Scientist: The target is 2-oxoglutarate ferredoxin oxidoreductase subunit delta, from Actinomycetota: MAATDPTDHTDTAAGRVSRGTLVIDTERCKGCELCIAACPPSVLEMSAEVNEMGYRFPVLHVGCTGCTACQMVCPDYVFDVYRFKKERPAGEASA

The starting antibody Fv, numbered sequentially along each chain, is: VH: EVQLVQSGAEVKKPGESLKISCKGSGYDVTKYFLGWVRQMPGKGLEWMGLIIFRISHAEYSPSFQGQVTISADKSITTAYLQWSSLKASDTAMYYCARDNHYLGNAYDSWGQGTLVTVSS VL: DIVMTQTPLSSPVTLGQPASISCRSSQSTNAGYLGDLVSWLQQRPGQPPRLLIYEADIRFSGVPDRFSGSGAGTDFTLKISRVEAEDVGVYYCMQSYKHPRTFGGGTKVEIK

Colleague: Every structure and binding outcome here is predicted, not measured.

Scientist: The first trial combines heavy E59->W, heavy H101->L and light L37->Y. On the target, the glutamate touches M72 and the leucine R83, while the histidine lies against P40, T65 and C67 and hydrogen-bonds to T65. What happens?

Colleague: Predicted affinity decreases, so the starting design stays. No reliable pose emerges to explain why, though leucine at heavy 101 cannot make a side-chain hydrogen bond.

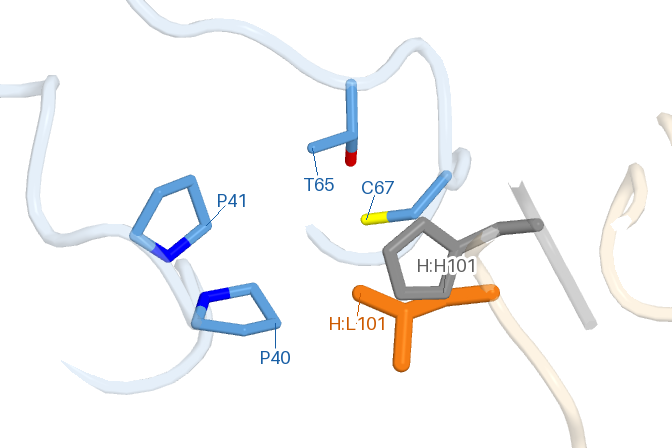
Heavy H101->L, with the old side chain gray, the new one orange, and target P40, P41, T65 and C67 blue. Each close-up shows one of several predicted models, with close polar atoms joined by dashes; some don't hold up in repeat predictions, and the text doesn't count them.

Scientist: What about light L34->D and G35->V in CDR-L1? The leucine rests on target F84, and the glycine grazes target K85.

Colleague: The pair is predicted to improve binding and is carried forward. Light D34 only brushes target K85, but light V35 lies along target R83, F84 and K85. The pose shifts, and heavy H101 and Y102 gain backbone hydrogen bonds to target R83. Valine plausibly supplies packing that glycine cannot, although neither substitution is tested alone.

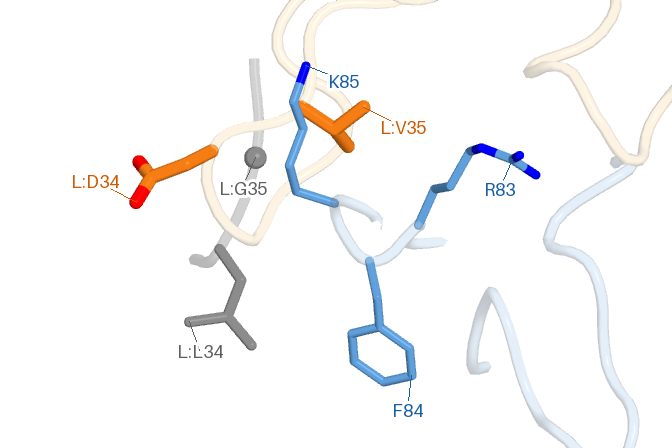
Light L34->D and G35->V beside target R83, F84 and K85.

Scientist: Next come heavy R98->E, light V35->Y and light E55->R. Heavy R98 has no stable target contact, the valine covers target R83 to K85, and light E55 forms salt bridges with target R19 and R83 and a backbone hydrogen bond to K85.

Colleague: Predicted binding is far weaker than for the best design so far, and the pose is uncertain. An arginine facing two target arginines may be repelled, but the other substitutions could matter too.

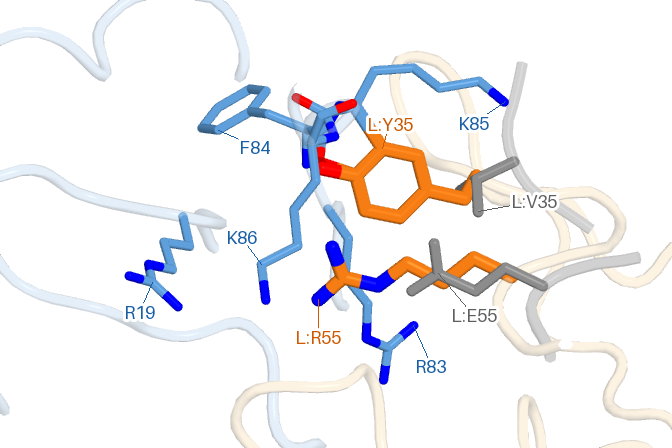
Light V35->Y and E55->R near target R19 and R83 to K86.

Scientist: And light Y33->W with light V35->E? The tyrosine sits against target Y82 and F84, next to the valine's contacts with R83 to K85.

Colleague: This variant is predicted to bind worse. The tryptophan just reaches target R83, and the glutamate target K85. Heavy Y102 loses its backbone bond to target R83, and light D57 its salt bridge with target K85. Close packing may matter more at light 35 than complementary charge.

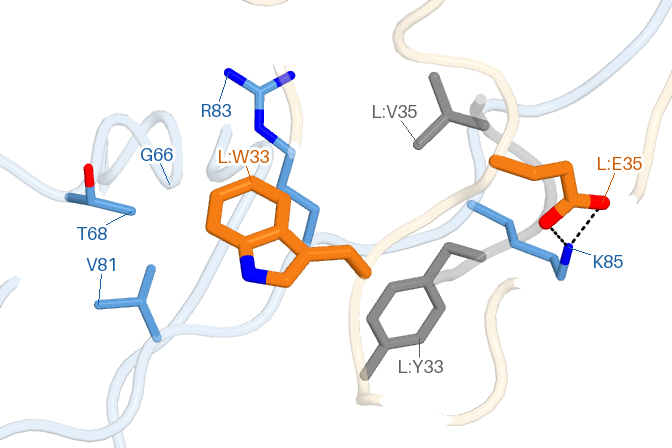
Light Y33->W and V35->E near target V81, R83 and K85, with the old binder laid onto the new pose.

Scientist: How do heavy R54->L and Y102->H fare? The arginine hydrogen-bonds to target S42 and the backbone of A37, C39 and P40. The tyrosine touches target T65 and makes a backbone bond to R83.

Colleague: They are expected to reduce affinity. Leucine merely skims target A37 and C39, while histidine keeps the backbone bond but loses target T65. Either loss could be responsible.

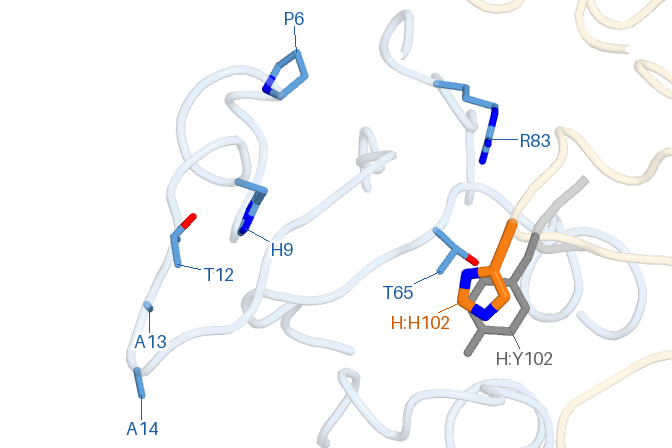
Heavy Y102->H with target residues including T65 and R83.

Scientist: Now heavy I55->V and light A31->S. The isoleucine contacts target A37 and A38, and the alanine pairs backbone to backbone with target R83.

Colleague: Predicted affinity increases, making this the best design so far. Both new residues keep those contacts. In the shifted pose, heavy I52 reaches target M72, and heavy R54 settles against target A38 and C39 while losing its bond to P40. The smaller valine may let CDR-H2 sit closer, but its share is not isolated.

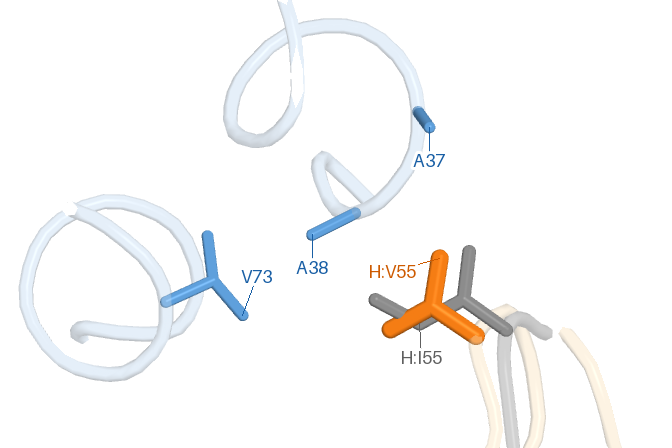
Heavy I55->V beside target A37, A38 and V73.

Scientist: What of heavy R98->Y with light E55->Q? The arginine still lacks a steady target partner, and the glutamate forms a salt bridge with target R83.

Colleague: Predicted affinity decreases sharply. The tyrosine finds no steady partner either, the glutamine only grazes target R83 and K86, and heavy R54 comes off target A38. Losing the charge pair is a likely cause. However, both trials changing light E55 also change heavy R98, which might support the shape of CDR-H3.

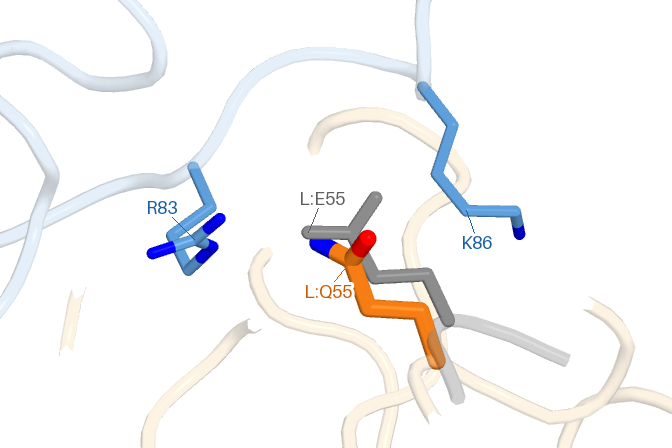
Light E55->Q near target R83 and K86.

Scientist: Then heavy H57->W and light S61->F? The histidine lies on target M72 and V73, and the serine scarcely reaches target A93.

Colleague: Predicted binding is about the same, so neither is kept. Tryptophan covers the same two residues, phenylalanine meets target P6, and heavy R54 loses its packing on target A38. The larger rings seem to offer no net benefit.

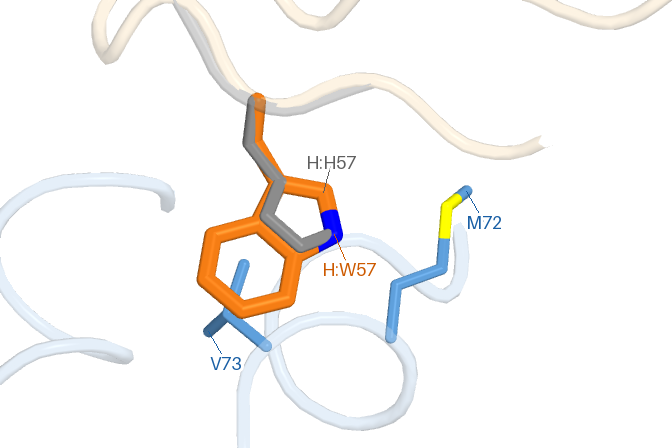
Heavy H57->W beside target M72 and V73, with the old binder laid onto the new pose.

Scientist: What does light I58->Y do alone? This CDR-L2 isoleucine touches target P89.

Colleague: It leaves predicted affinity essentially unchanged and is not adopted. The tyrosine brushes target K86. Light D34 gains packing on target K85, but light D57 loses its salt bridge there, and heavy Y102 loses a backbone bond to target R19. These changes may cancel.

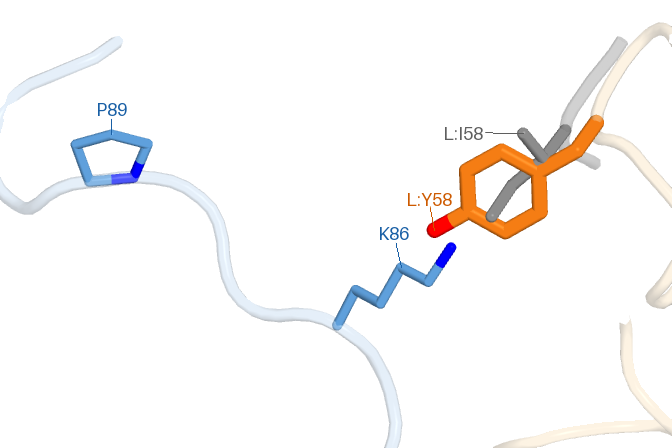
Light I58->Y near target K86 and P89.

Scientist: Consider heavy H101->N with light S31->T and V35->P. The histidine contacts target P40, T65 and C67 and hydrogen-bonds to T65 and R83. The serine pairs with the backbone of target R83, and the valine spans R83 to K85.

Colleague: Together they are predicted to impair binding severely. Asparagine keeps target T65 and C67 but loses P40 and R83. Threonine drops the backbone pairing, and neither the proline nor light Y33 holds target F84. The combined loosening around target R83 and F84 probably contributes.

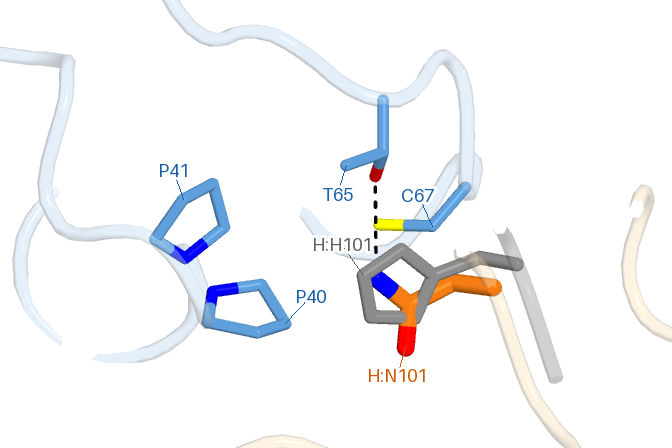
Heavy H101->N with target P40, P41, T65 and C67.

Scientist: How about heavy R54->Q, heavy L103->I and light Y54->S? The arginine engages target A37 to P40 and S42. The leucine grazes target R83, and the framework tyrosine target A93.

Colleague: Predicted affinity holds about level, and the best design so far stands. Glutamine barely reaches target A37, isoleucine still grazes R83, and serine has no stable contact. Light V35 gains a backbone bond with target R83, while light Y33 leaves target F84. The contacts do not explain why losing the arginine's network costs so little.

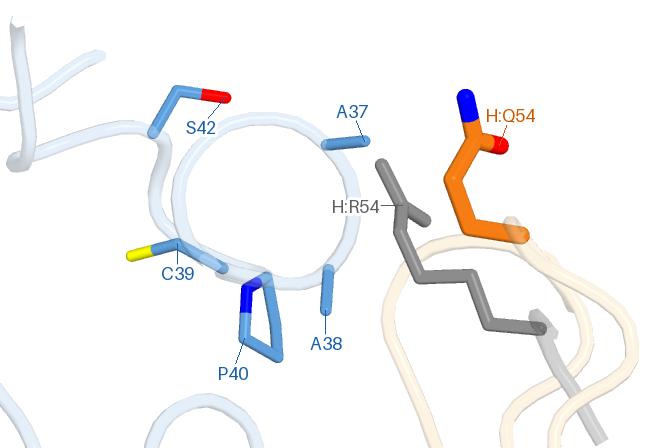
Heavy R54->Q beside target A37 to P40 and S42.

Scientist: Suppose heavy H101->N comes with heavy E59->T. The glutamate rests on target M72, and the histidine engages target P40, T65, C67 and R83.

Colleague: That design is predicted to bind much worse. Threonine hardly touches target M72, and asparagine retains target C67 and R83 but loses P40 and T65. Two large setbacks suggest asparagine fits poorly here, though it never appears alone.

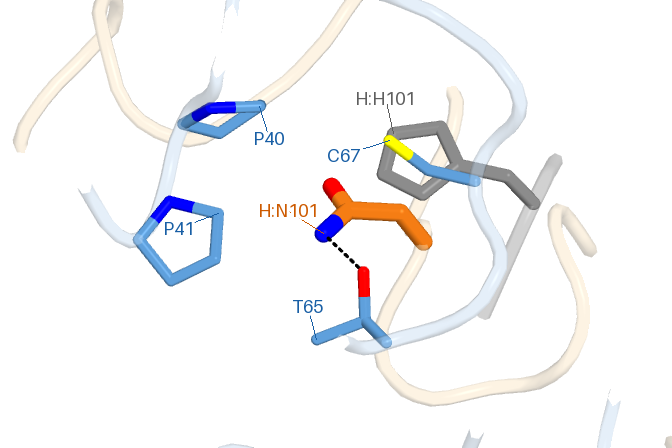
Heavy H101->N near target P40, P41, T65 and C67.

Scientist: Next are heavy R54->W, E59->Y and L103->V. The arginine holds target A37 to P40 and S42, the glutamate touches target M72, and the leucine skims target R83.

Colleague: Predicted binding is weaker. Tryptophan lies on target A38 and P40 and bonds to the A38 backbone, tyrosine keeps target M72, and valine makes no steady contact. Heavy H101 also loses its hydrogen bond to target T65, so the added bulk may displace CDR-H3.

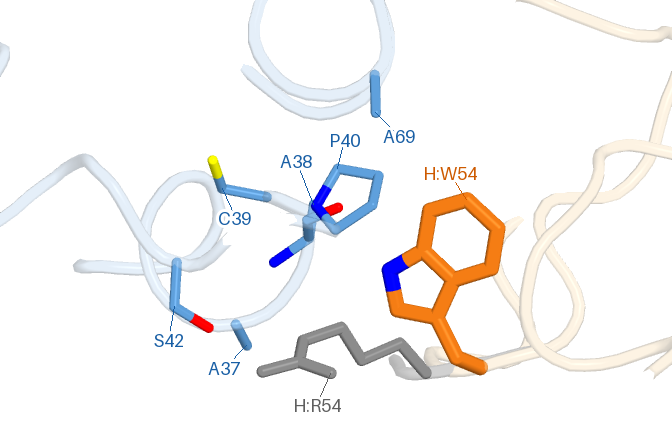
Heavy R54->W with target A37 to P40, S42 and A69.

Scientist: And light H99->L by itself? This CDR-L3 histidine sits against target M72.

Colleague: The substitution is expected to enhance affinity and joins the best design so far. Leucine touches the same methionine in a shifted pose. A nonpolar side chain probably suits that greasy surface better than a polar ring.

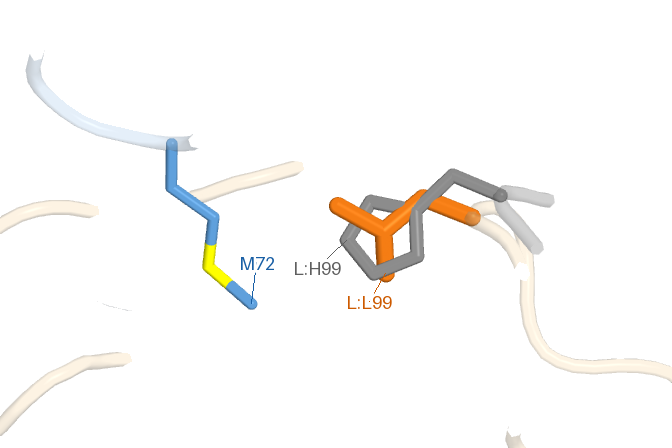
Light H99->L beside target M72.

Scientist: What follows from heavy F33->N and R54->N? The CDR-H1 phenylalanine covers target C67, A69 and M72, and the arginine engages target A37 to P40 and S42.

Colleague: Predicted affinity decreases greatly. Heavy N33 only brushes target A69 and M72, and heavy N54 retains just the bond to the target A37 backbone. Since a variant with glutamine at heavy 54 is tolerated, the lost aromatic packing is the likelier cause.

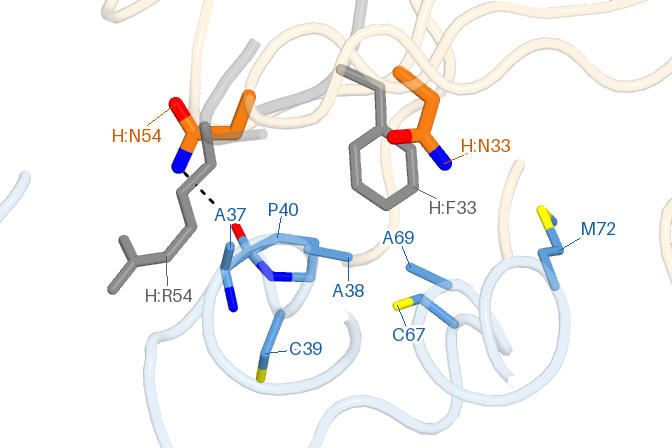
Heavy F33->N and R54->N with target A37 to P40, C67, A69 and M72.

Scientist: How does light I58->Y fare in this background, where the isoleucine has no stable target contact?

Colleague: Predicted binding again changes little, and isoleucine stays. The tyrosine lies against target K85, K86 and R88 and bonds to the K86 backbone, so added contacts alone do not account for the outcome.

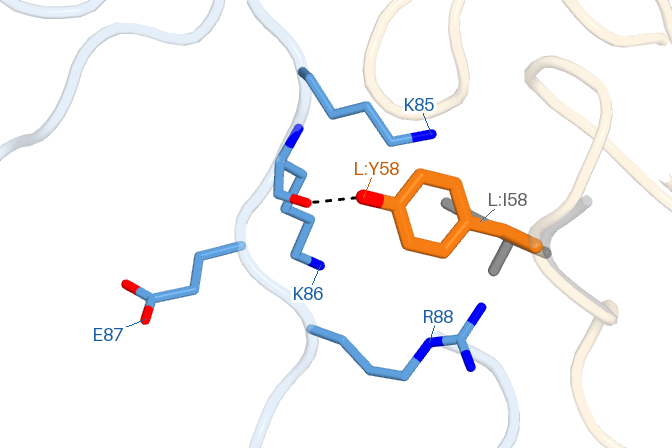
Light I58->Y beside target K85 to R88.

Scientist: Now take heavy D99->E, heavy H101->S and light S31->A. The aspartate has no steady target partner, the histidine engages target P40, T65, C67 and R83, and the serine touches target R83 and bonds to its backbone.

Colleague: Predicted binding is stronger, and all three are kept. Heavy S101 gives up target P40 but preserves the C67 contact and the bonds to T65 and R83. Light A31 pairs with the target R83 backbone, and heavy E99 remains unengaged. Heavy N105 gains a bond to the target C67 backbone, and light Y33 reaches target R83. A small hydroxyl side chain may let CDR-H3 settle better, though no single substitution can take the credit.

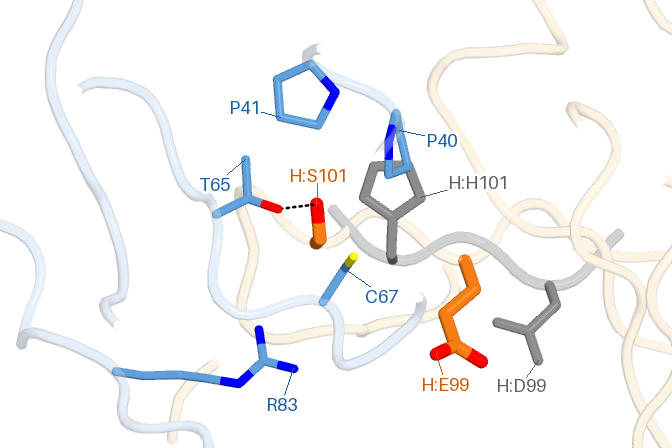
Heavy H101->S and D99->E with target P40, P41, T65, C67 and R83.

Scientist: Which design is best overall?

Colleague: That one, which is predicted to bind far better than the start. It carries heavy I55->V, D99->E and H101->S, and light L34->D, G35->V and H99->L: VH: EVQLVQSGAEVKKPGESLKISCKGSGYDVTKYFLGWVRQMPGKGLEWMGLIIFRVSHAEYSPSFQGQVTISADKSITTAYLQWSSLKASDTAMYYCARENSYLGNAYDSWGQGTLVTVSS VL: DIVMTQTPLSSPVTLGQPASISCRSSQSTNAGYDVDLVSWLQQRPGQPPRLLIYEADIRFSGVPDRFSGSGAGTDFTLKISRVEAEDVGVYYCMQSYKLPRTFGGGTKVEIK

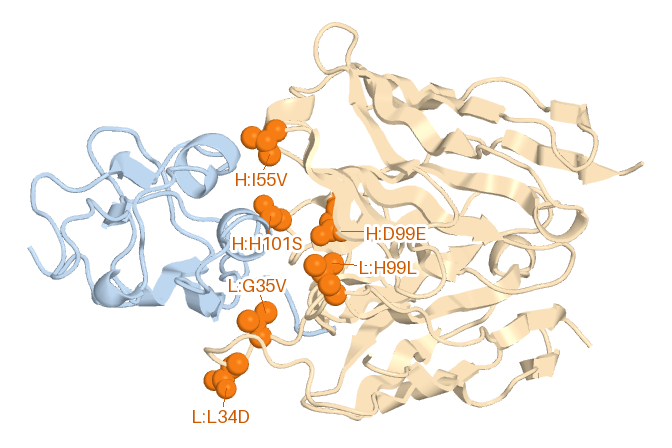
The whole final complex, with the target pale blue, the binder pale orange and side chains that differ from the start as orange spheres.

Scientist: So what does this target want from a binder?

Colleague: The predictions favor nonpolar cover around target A69 and M72, from aromatic heavy F33 and aliphatic heavy I52 and light L99, with compact heavy V55 against target A37 and A38. Heavy R54 hydrogen-bonds nearby but appears replaceable in at least one combination. At heavy 101, they favor serine or histidine, bonding to both target T65 and R83.

Along target Y82 to K85, they favor packing by light Y33 and V35, a small backbone-pairing residue at light 31, and acidic light E55 and D57 near the basic side chains.

They disfavor combinations that remove the heavy F33 ring, put asparagine or leucine at heavy 101, replace light E55 along with heavy R98, or put tyrosine, glutamate or proline at light 35. Of the retained substitutions, only light H99->L is predicted to improve binding in a trial of its own.